Designing a minibinder against a GreA/GreB family elongation factor

The target is a GreA/GreB family elongation factor from Pseudomonadota: METVAHEIYVSGLDLARLQQLIVNARRDSDMDADYLDRLEAKLERAERVETRAVPPDIVTMNSKVELRDEEVGSVHAYTLVFPENADPANDRISVLAPLGAALLGARVHERIVWRVPTGEKQMRVEKILYQPEAAGDYHL

The starting binder: SKIDVKGKTVEEAAEEAIERWIKYGLEFRGLRDIKEFLRENFEVSDDEEEIEEIAREMLRIYREFER

Here is the predicted structure of the unmutated complex.
């Protein structure tokens, strides 16, 4: 069995913005930076593509996704957002949060993992309900 | 939706609350902000001492996790 490292796809503007956000977060972080290391590595491997070339099964910024909690089997929807738009009450998760960092670039059916004090949490991307790129909602 | 912490130990409630805090990447600024988070996101008792105990345990867990 082979675990395949997946390329993620990102616009150049989003890439630059995300890289700057990680730099700022490392200066201000009171938390373990391991998930930021993984996010940064994903971005360094990213294929920079035109927005319309982004595959529809990849979680991108502003995507709405259904995640399955692997431990209990429940499914919930979340929207991956930039930090200024984070809103836990409405399940809008910052890309700089551990769940958000793991979610960016994930493919449908991929398992995502993050650390908490009680251990590791695991979720699986069930499906993408809305991807701006697939919906034609581009930055003009 | 809110998480119900009635009937749980302080440690159990704090662990659930800190997990949600970490999931959403919220910043700790002090006990007041932690207490406000508990009231807004959890079904907690009206017992201010219990809320304070949970908040202090959350802060302890966070600091150990950060290290």

All structures here are computed, and every change in binding is a model's assessment of a predicted interface, not a measurement.

Problem: What does F65Y, in the binder's third helix, do to the starting design?

Solution: Predicted binding is essentially unchanged. The model cannot place the binder reliably with either ring, so the added hydroxyl has no defined interface to act on. The starting design remains the parent sequence.

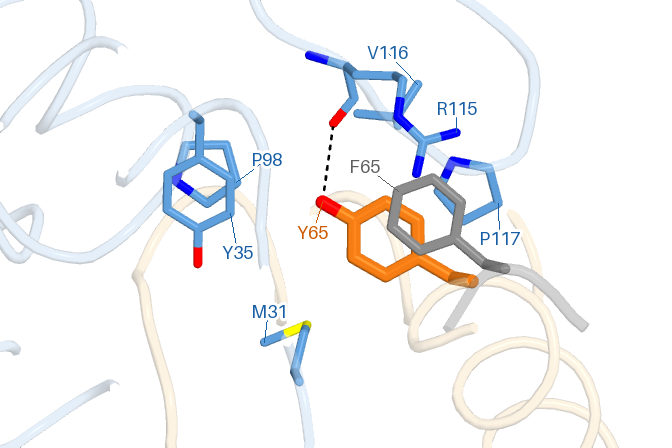
The F65Y swap near target Tyr35, Pro98 and Pro117, with the old side chain gray, the new one orange and target residues blue. Only one of the repeated predictions is pictured each time, with dashes for its possible hydrogen bonds; the discussion ignores those that don't recur across predictions.

Problem: How does K23F/Y24F, in the first helix, fare?

Solution: This mutant comes out ahead in the prediction and becomes the parent sequence. A defined binding mode now appears. Phe23 nestles against target Tyr78, Ile93, Leu99, Trp114 and Met123. Phe24 meets target Tyr78, Pro88, Asp91, Arg92 and Ile93, and forms a backbone-to-backbone hydrogen bond with Ser94. Shedding a charge and a hydroxyl probably suits this largely hydrophobic patch, though neither swap can be credited alone.

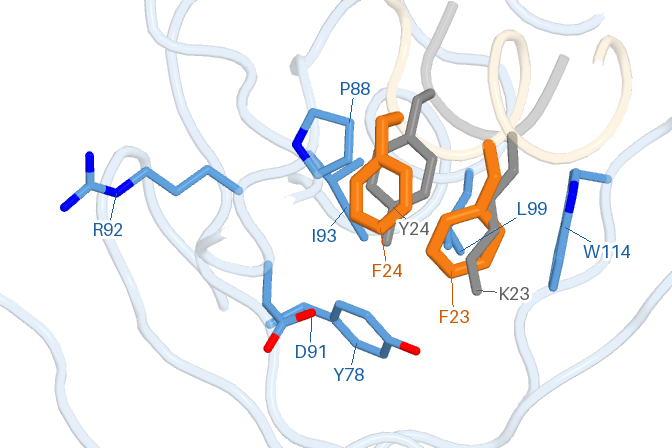
K23F/Y24F beside target Tyr78, Pro88, Ile93, Leu99 and Trp114.

Problem: What follows from F37M in the second helix?

Solution: The swap is predicted to impair binding, and Phe37 stays. The ring only grazes target Pro88, while methionine makes no lasting contact. So small a loss hardly explains the result; the ring may also support the binder's fold.

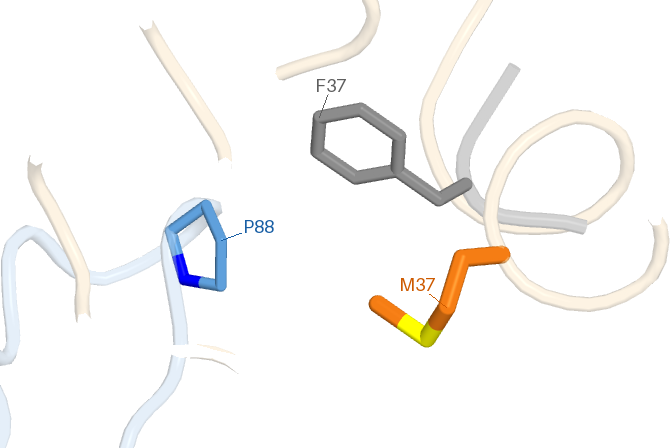
F37M near target Pro88.

Problem: What happens with F23L/F24L in the first helix?

Solution: This mutant is expected to be a weaker binder and is set aside. Leu23 keeps only target Trp114 and adds a backbone hydrogen bond with Leu99; Leu24 keeps just Pro88 and Ile93. The binder shifts, gaining contacts with target Thr118 and Lys121, but its Ile22, Leu26 and Glu66 lose target Pro98, Ala86 and Met31, respectively. Two leucines apparently cannot fill the space as the rings do.

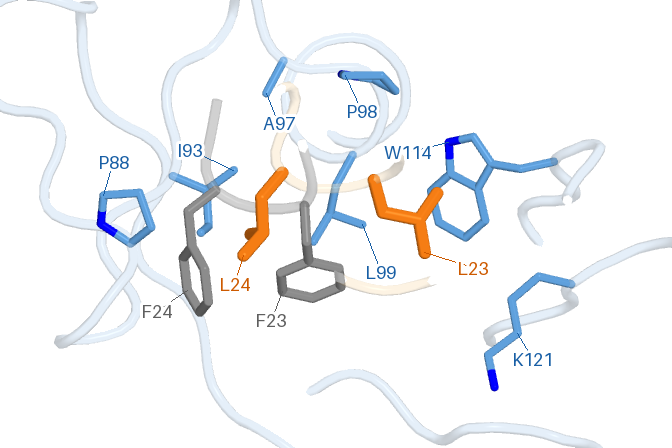
F23L/F24L with target Pro88, Ile93, Leu99 and Trp114.

Problem: How does F24R compare with the parent sequence?

Solution: Predicted binding is sharply reduced, so Phe24 is kept. The ring's contacts around target Tyr78, Pro88 and Ile93 give way to an uncertain placement of the whole binder. Although target Asp91 is nearby, a flexible, charged side chain seems a poor substitute here.

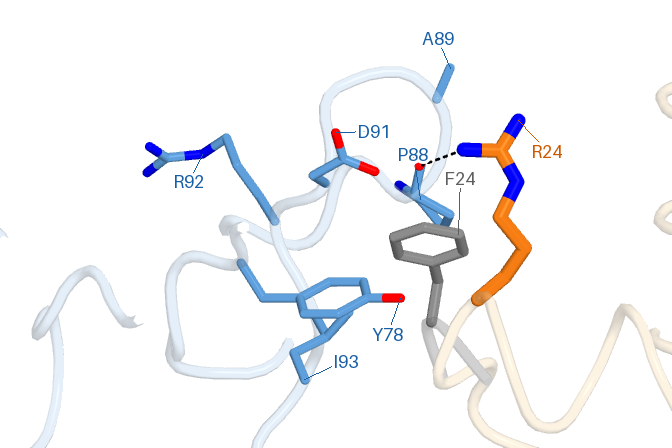
F24R near target Tyr78, Pro88, Asp91 and Ile93.

Problem: And R20K/F24T, both in the first helix?

Solution: The pair falls far behind in the prediction and is dropped. Binder Arg20 only brushes target Pro88, whereas Phe24 is extensively engaged, and the mutant has no reliable docking position. Trading the ring for a small, polar threonine is the likelier cause, although the swaps are not separated.

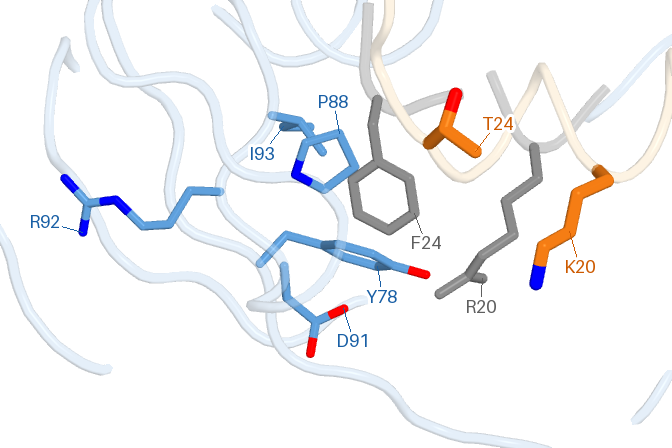
R20K/F24T near target Tyr78, Pro88 and Ile93.

Problem: What is the effect of I22V in the first helix?

Solution: It is expected to reduce affinity, so Ile22 remains. Isoleucine rests against target Pro98 and Pro117; with valine, the model no longer settles on a binding mode. The extra carbon may be needed to reach those nonpolar proline rings.

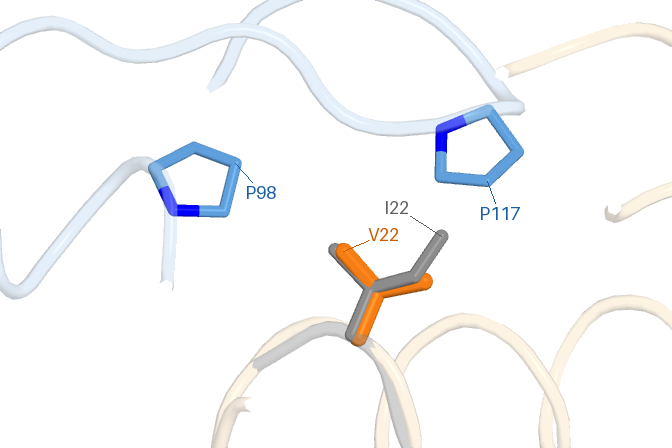
I22V beside target Pro98 and Pro117.

Problem: What about I18D, one helical turn earlier?

Solution: This mutant is expected to be a much weaker binder and is discarded. Ile18 has no persistent target contact, yet aspartate leaves the complex ill defined. A charge at this position may disturb the binder's own hydrophobic packing.

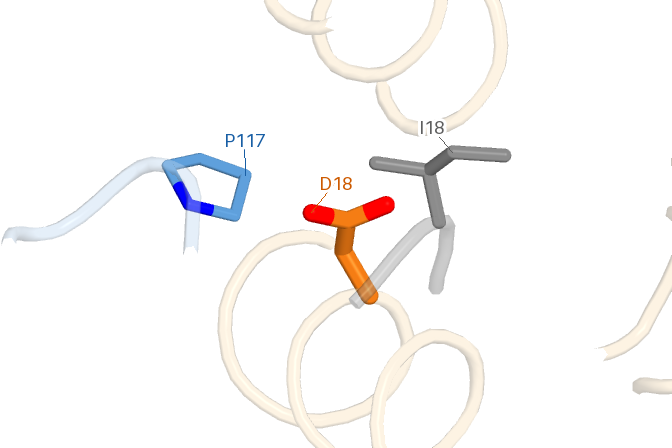
I18D near target Pro117.

Problem: How does E66W, at the end of the third helix, perform?

Solution: The swap is predicted to improve binding and joins the parent sequence. Glutamate touches only target Met31, while tryptophan spreads across Asp30, Met31, Asp32, Tyr35 and Pro98. Its broad ring probably helps by covering more surface and removing a negative charge near the aspartates. Binder Glu19 also gains a salt bridge with target Lys121, and Phe65 reaches target Pro98, though Phe23 loses target Met123.

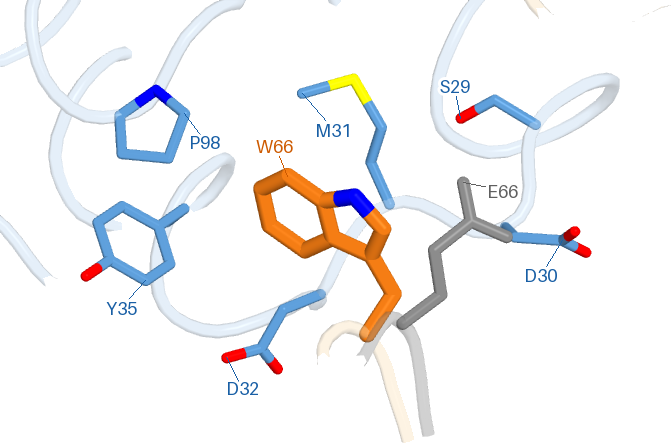
E66W among target Asp30, Met31, Asp32, Tyr35 and Pro98.

Problem: What does I18V do in the first helix?

Solution: It is expected to enhance affinity and is carried forward. The contacts do not explain this: Ile18's faint touch on target Pro117 disappears, and binder Phe23 loses target Trp114. Unlike aspartate, valine keeps the position hydrophobic, and its smaller size might let the helices settle differently.

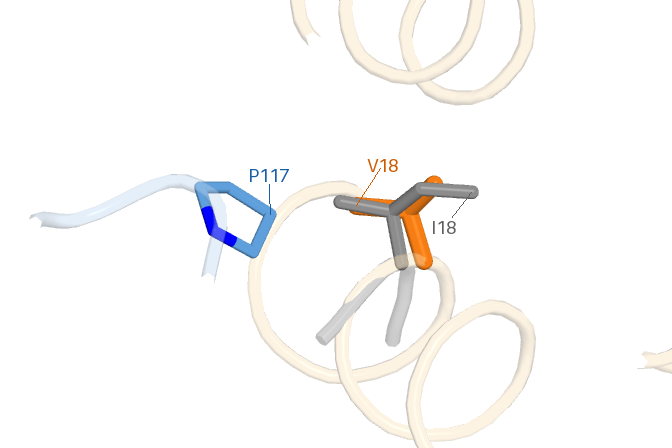
I18V near target Pro117.

Problem: What comes of D4N, in a loop near the binder's N-terminus?

Solution: Predicted binding stays about level, and the parent sequence stands. Neither residue holds a contact with the target, which probably explains why removing the charge matters little.

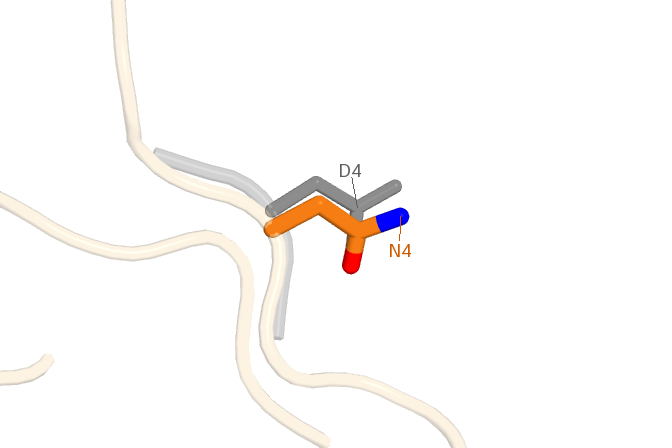
D4N, with no target residue close enough to be drawn.

Problem: How does E16I/E27R, in the first helix and the following loop, fare?

Solution: The prediction shows no real change, so neither swap is kept. Position 16 stays clear of the target with either residue. Arg27 reaches target Pro83, which Glu27 does not, but the mutant shows no net benefit.

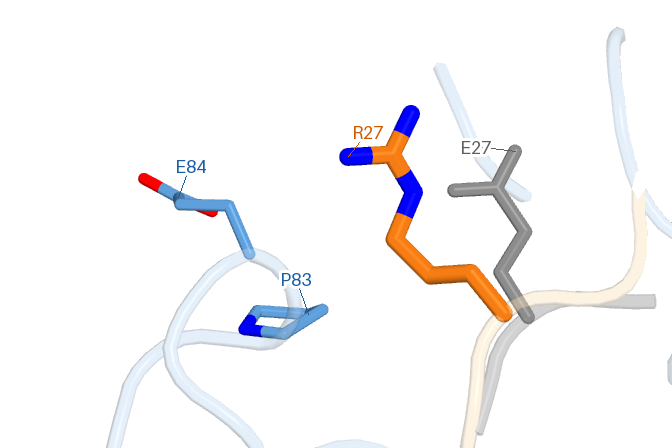
E27R near target Pro83 and Glu84.

Problem: What is the result of R39K in the second helix?

Solution: The mutant is about even with the parent sequence in the prediction and is not adopted. Both side chains are positively charged, and neither engages the target steadily.

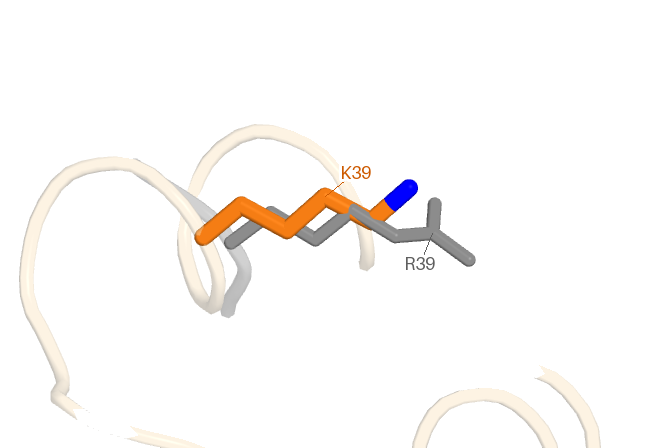
R39K, with no target residue near enough to show.

Problem: What happens with W66L in the third helix?

Solution: It is predicted to impair binding greatly, and Trp66 is retained. Leucine keeps target Asp30 but gives up Met31, Asp32, Tyr35 and Pro98. Binder Leu26, Tyr62 and Phe65 also lose contacts, and new ones from Val18 and Glu19 to target Val116, Pro117 and Thr118 do not compensate. Hydrophobicity alone seems insufficient without the breadth of tryptophan.

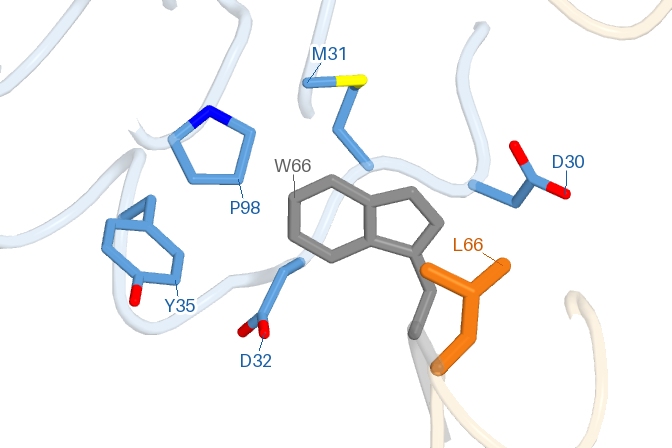
W66L among target Asp30, Met31, Asp32, Tyr35 and Pro98.

Problem: How does E27R/V44I, with both swaps in loops, compare?

Solution: Predicted binding is much the same, leaving the parent sequence in place. Arg27 now makes only glancing contact with target Asp28, and neither Val44 nor Ile44 engages the target. Arginine's different partners across mutants suggest it has no fixed role.

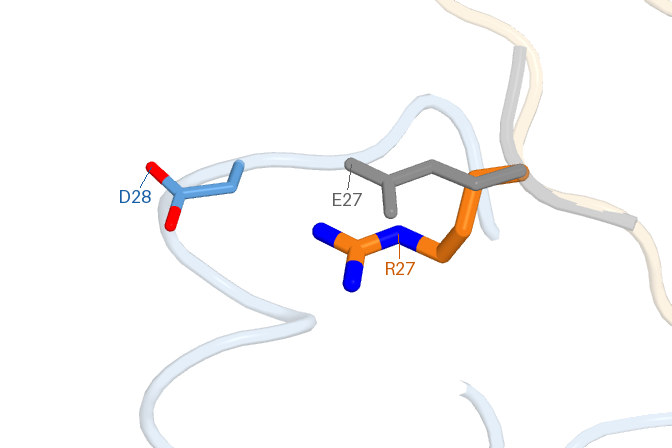
E27R near target Asp28.

Problem: What does R39K/N41L do in the second helix?

Solution: This mutant comes out far behind in the prediction and is not kept. Position 39 still lies off the interface, and Leu41 loses Asn41's light contact with target Pro88. Binder Trp66 loses target Asp30, while Phe23 regains target Trp114. Since R39K alone is neutral, N41L is the probable cause, but these modest contact changes do not explain so large a drop.

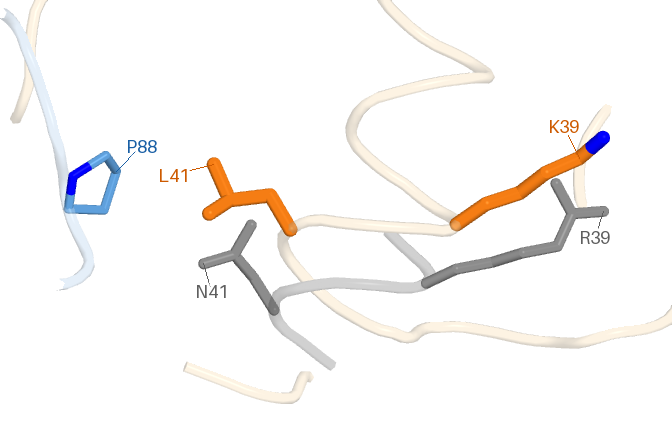
R39K/N41L near target Pro88.

The best design carries I18V/K23F/Y24F/E66W and is expected to be a far stronger binder than the start, with a confidently modelled interface: SKIDVKGKTVEEAAEEAVERWIFFGLEFRGLRDIKEFLRENFEVSDDEEEIEEIAREMLRIYREFWR

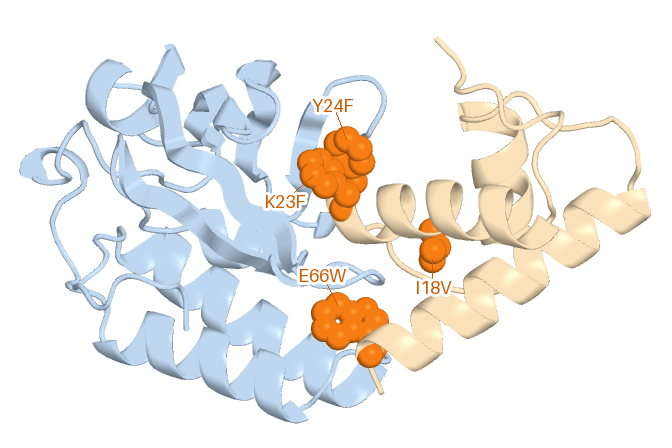
The final complex, with the target pale blue, the binder pale orange and side chains that differ from the start as orange spheres.

The predictions favor a binder that brings large rings to two regions of this target. At the first, Phe23 and Phe24 cover target Tyr78, Pro88, Ile93 and Leu99, with a backbone hydrogen bond to Ser94, while binder Leu26 lies against target Ala86 and Pro88. At the second, Trp66 spans target Asp30 to Asp32, Tyr35 and Pro98. Between them, binder Ile22, Ile61 and Phe65 supply nonpolar contacts around target Pro98 and Pro117. Binder Tyr62 meets target Asp30, Phe65 adds a backbone hydrogen bond to target Arg115, and the acidic Glu19 pairs with target Lys121.

Away from the main contacts, the predictions prefer valine at binder position 18 and favor keeping Phe37 and probably Asn41. They argue against replacing the paired phenylalanines or Trp66 with leucine, shortening Ile22, or putting a charge at position 18 or 24. The swaps tried at positions 4, 16, 27, 39 and 44 offer no predicted gain.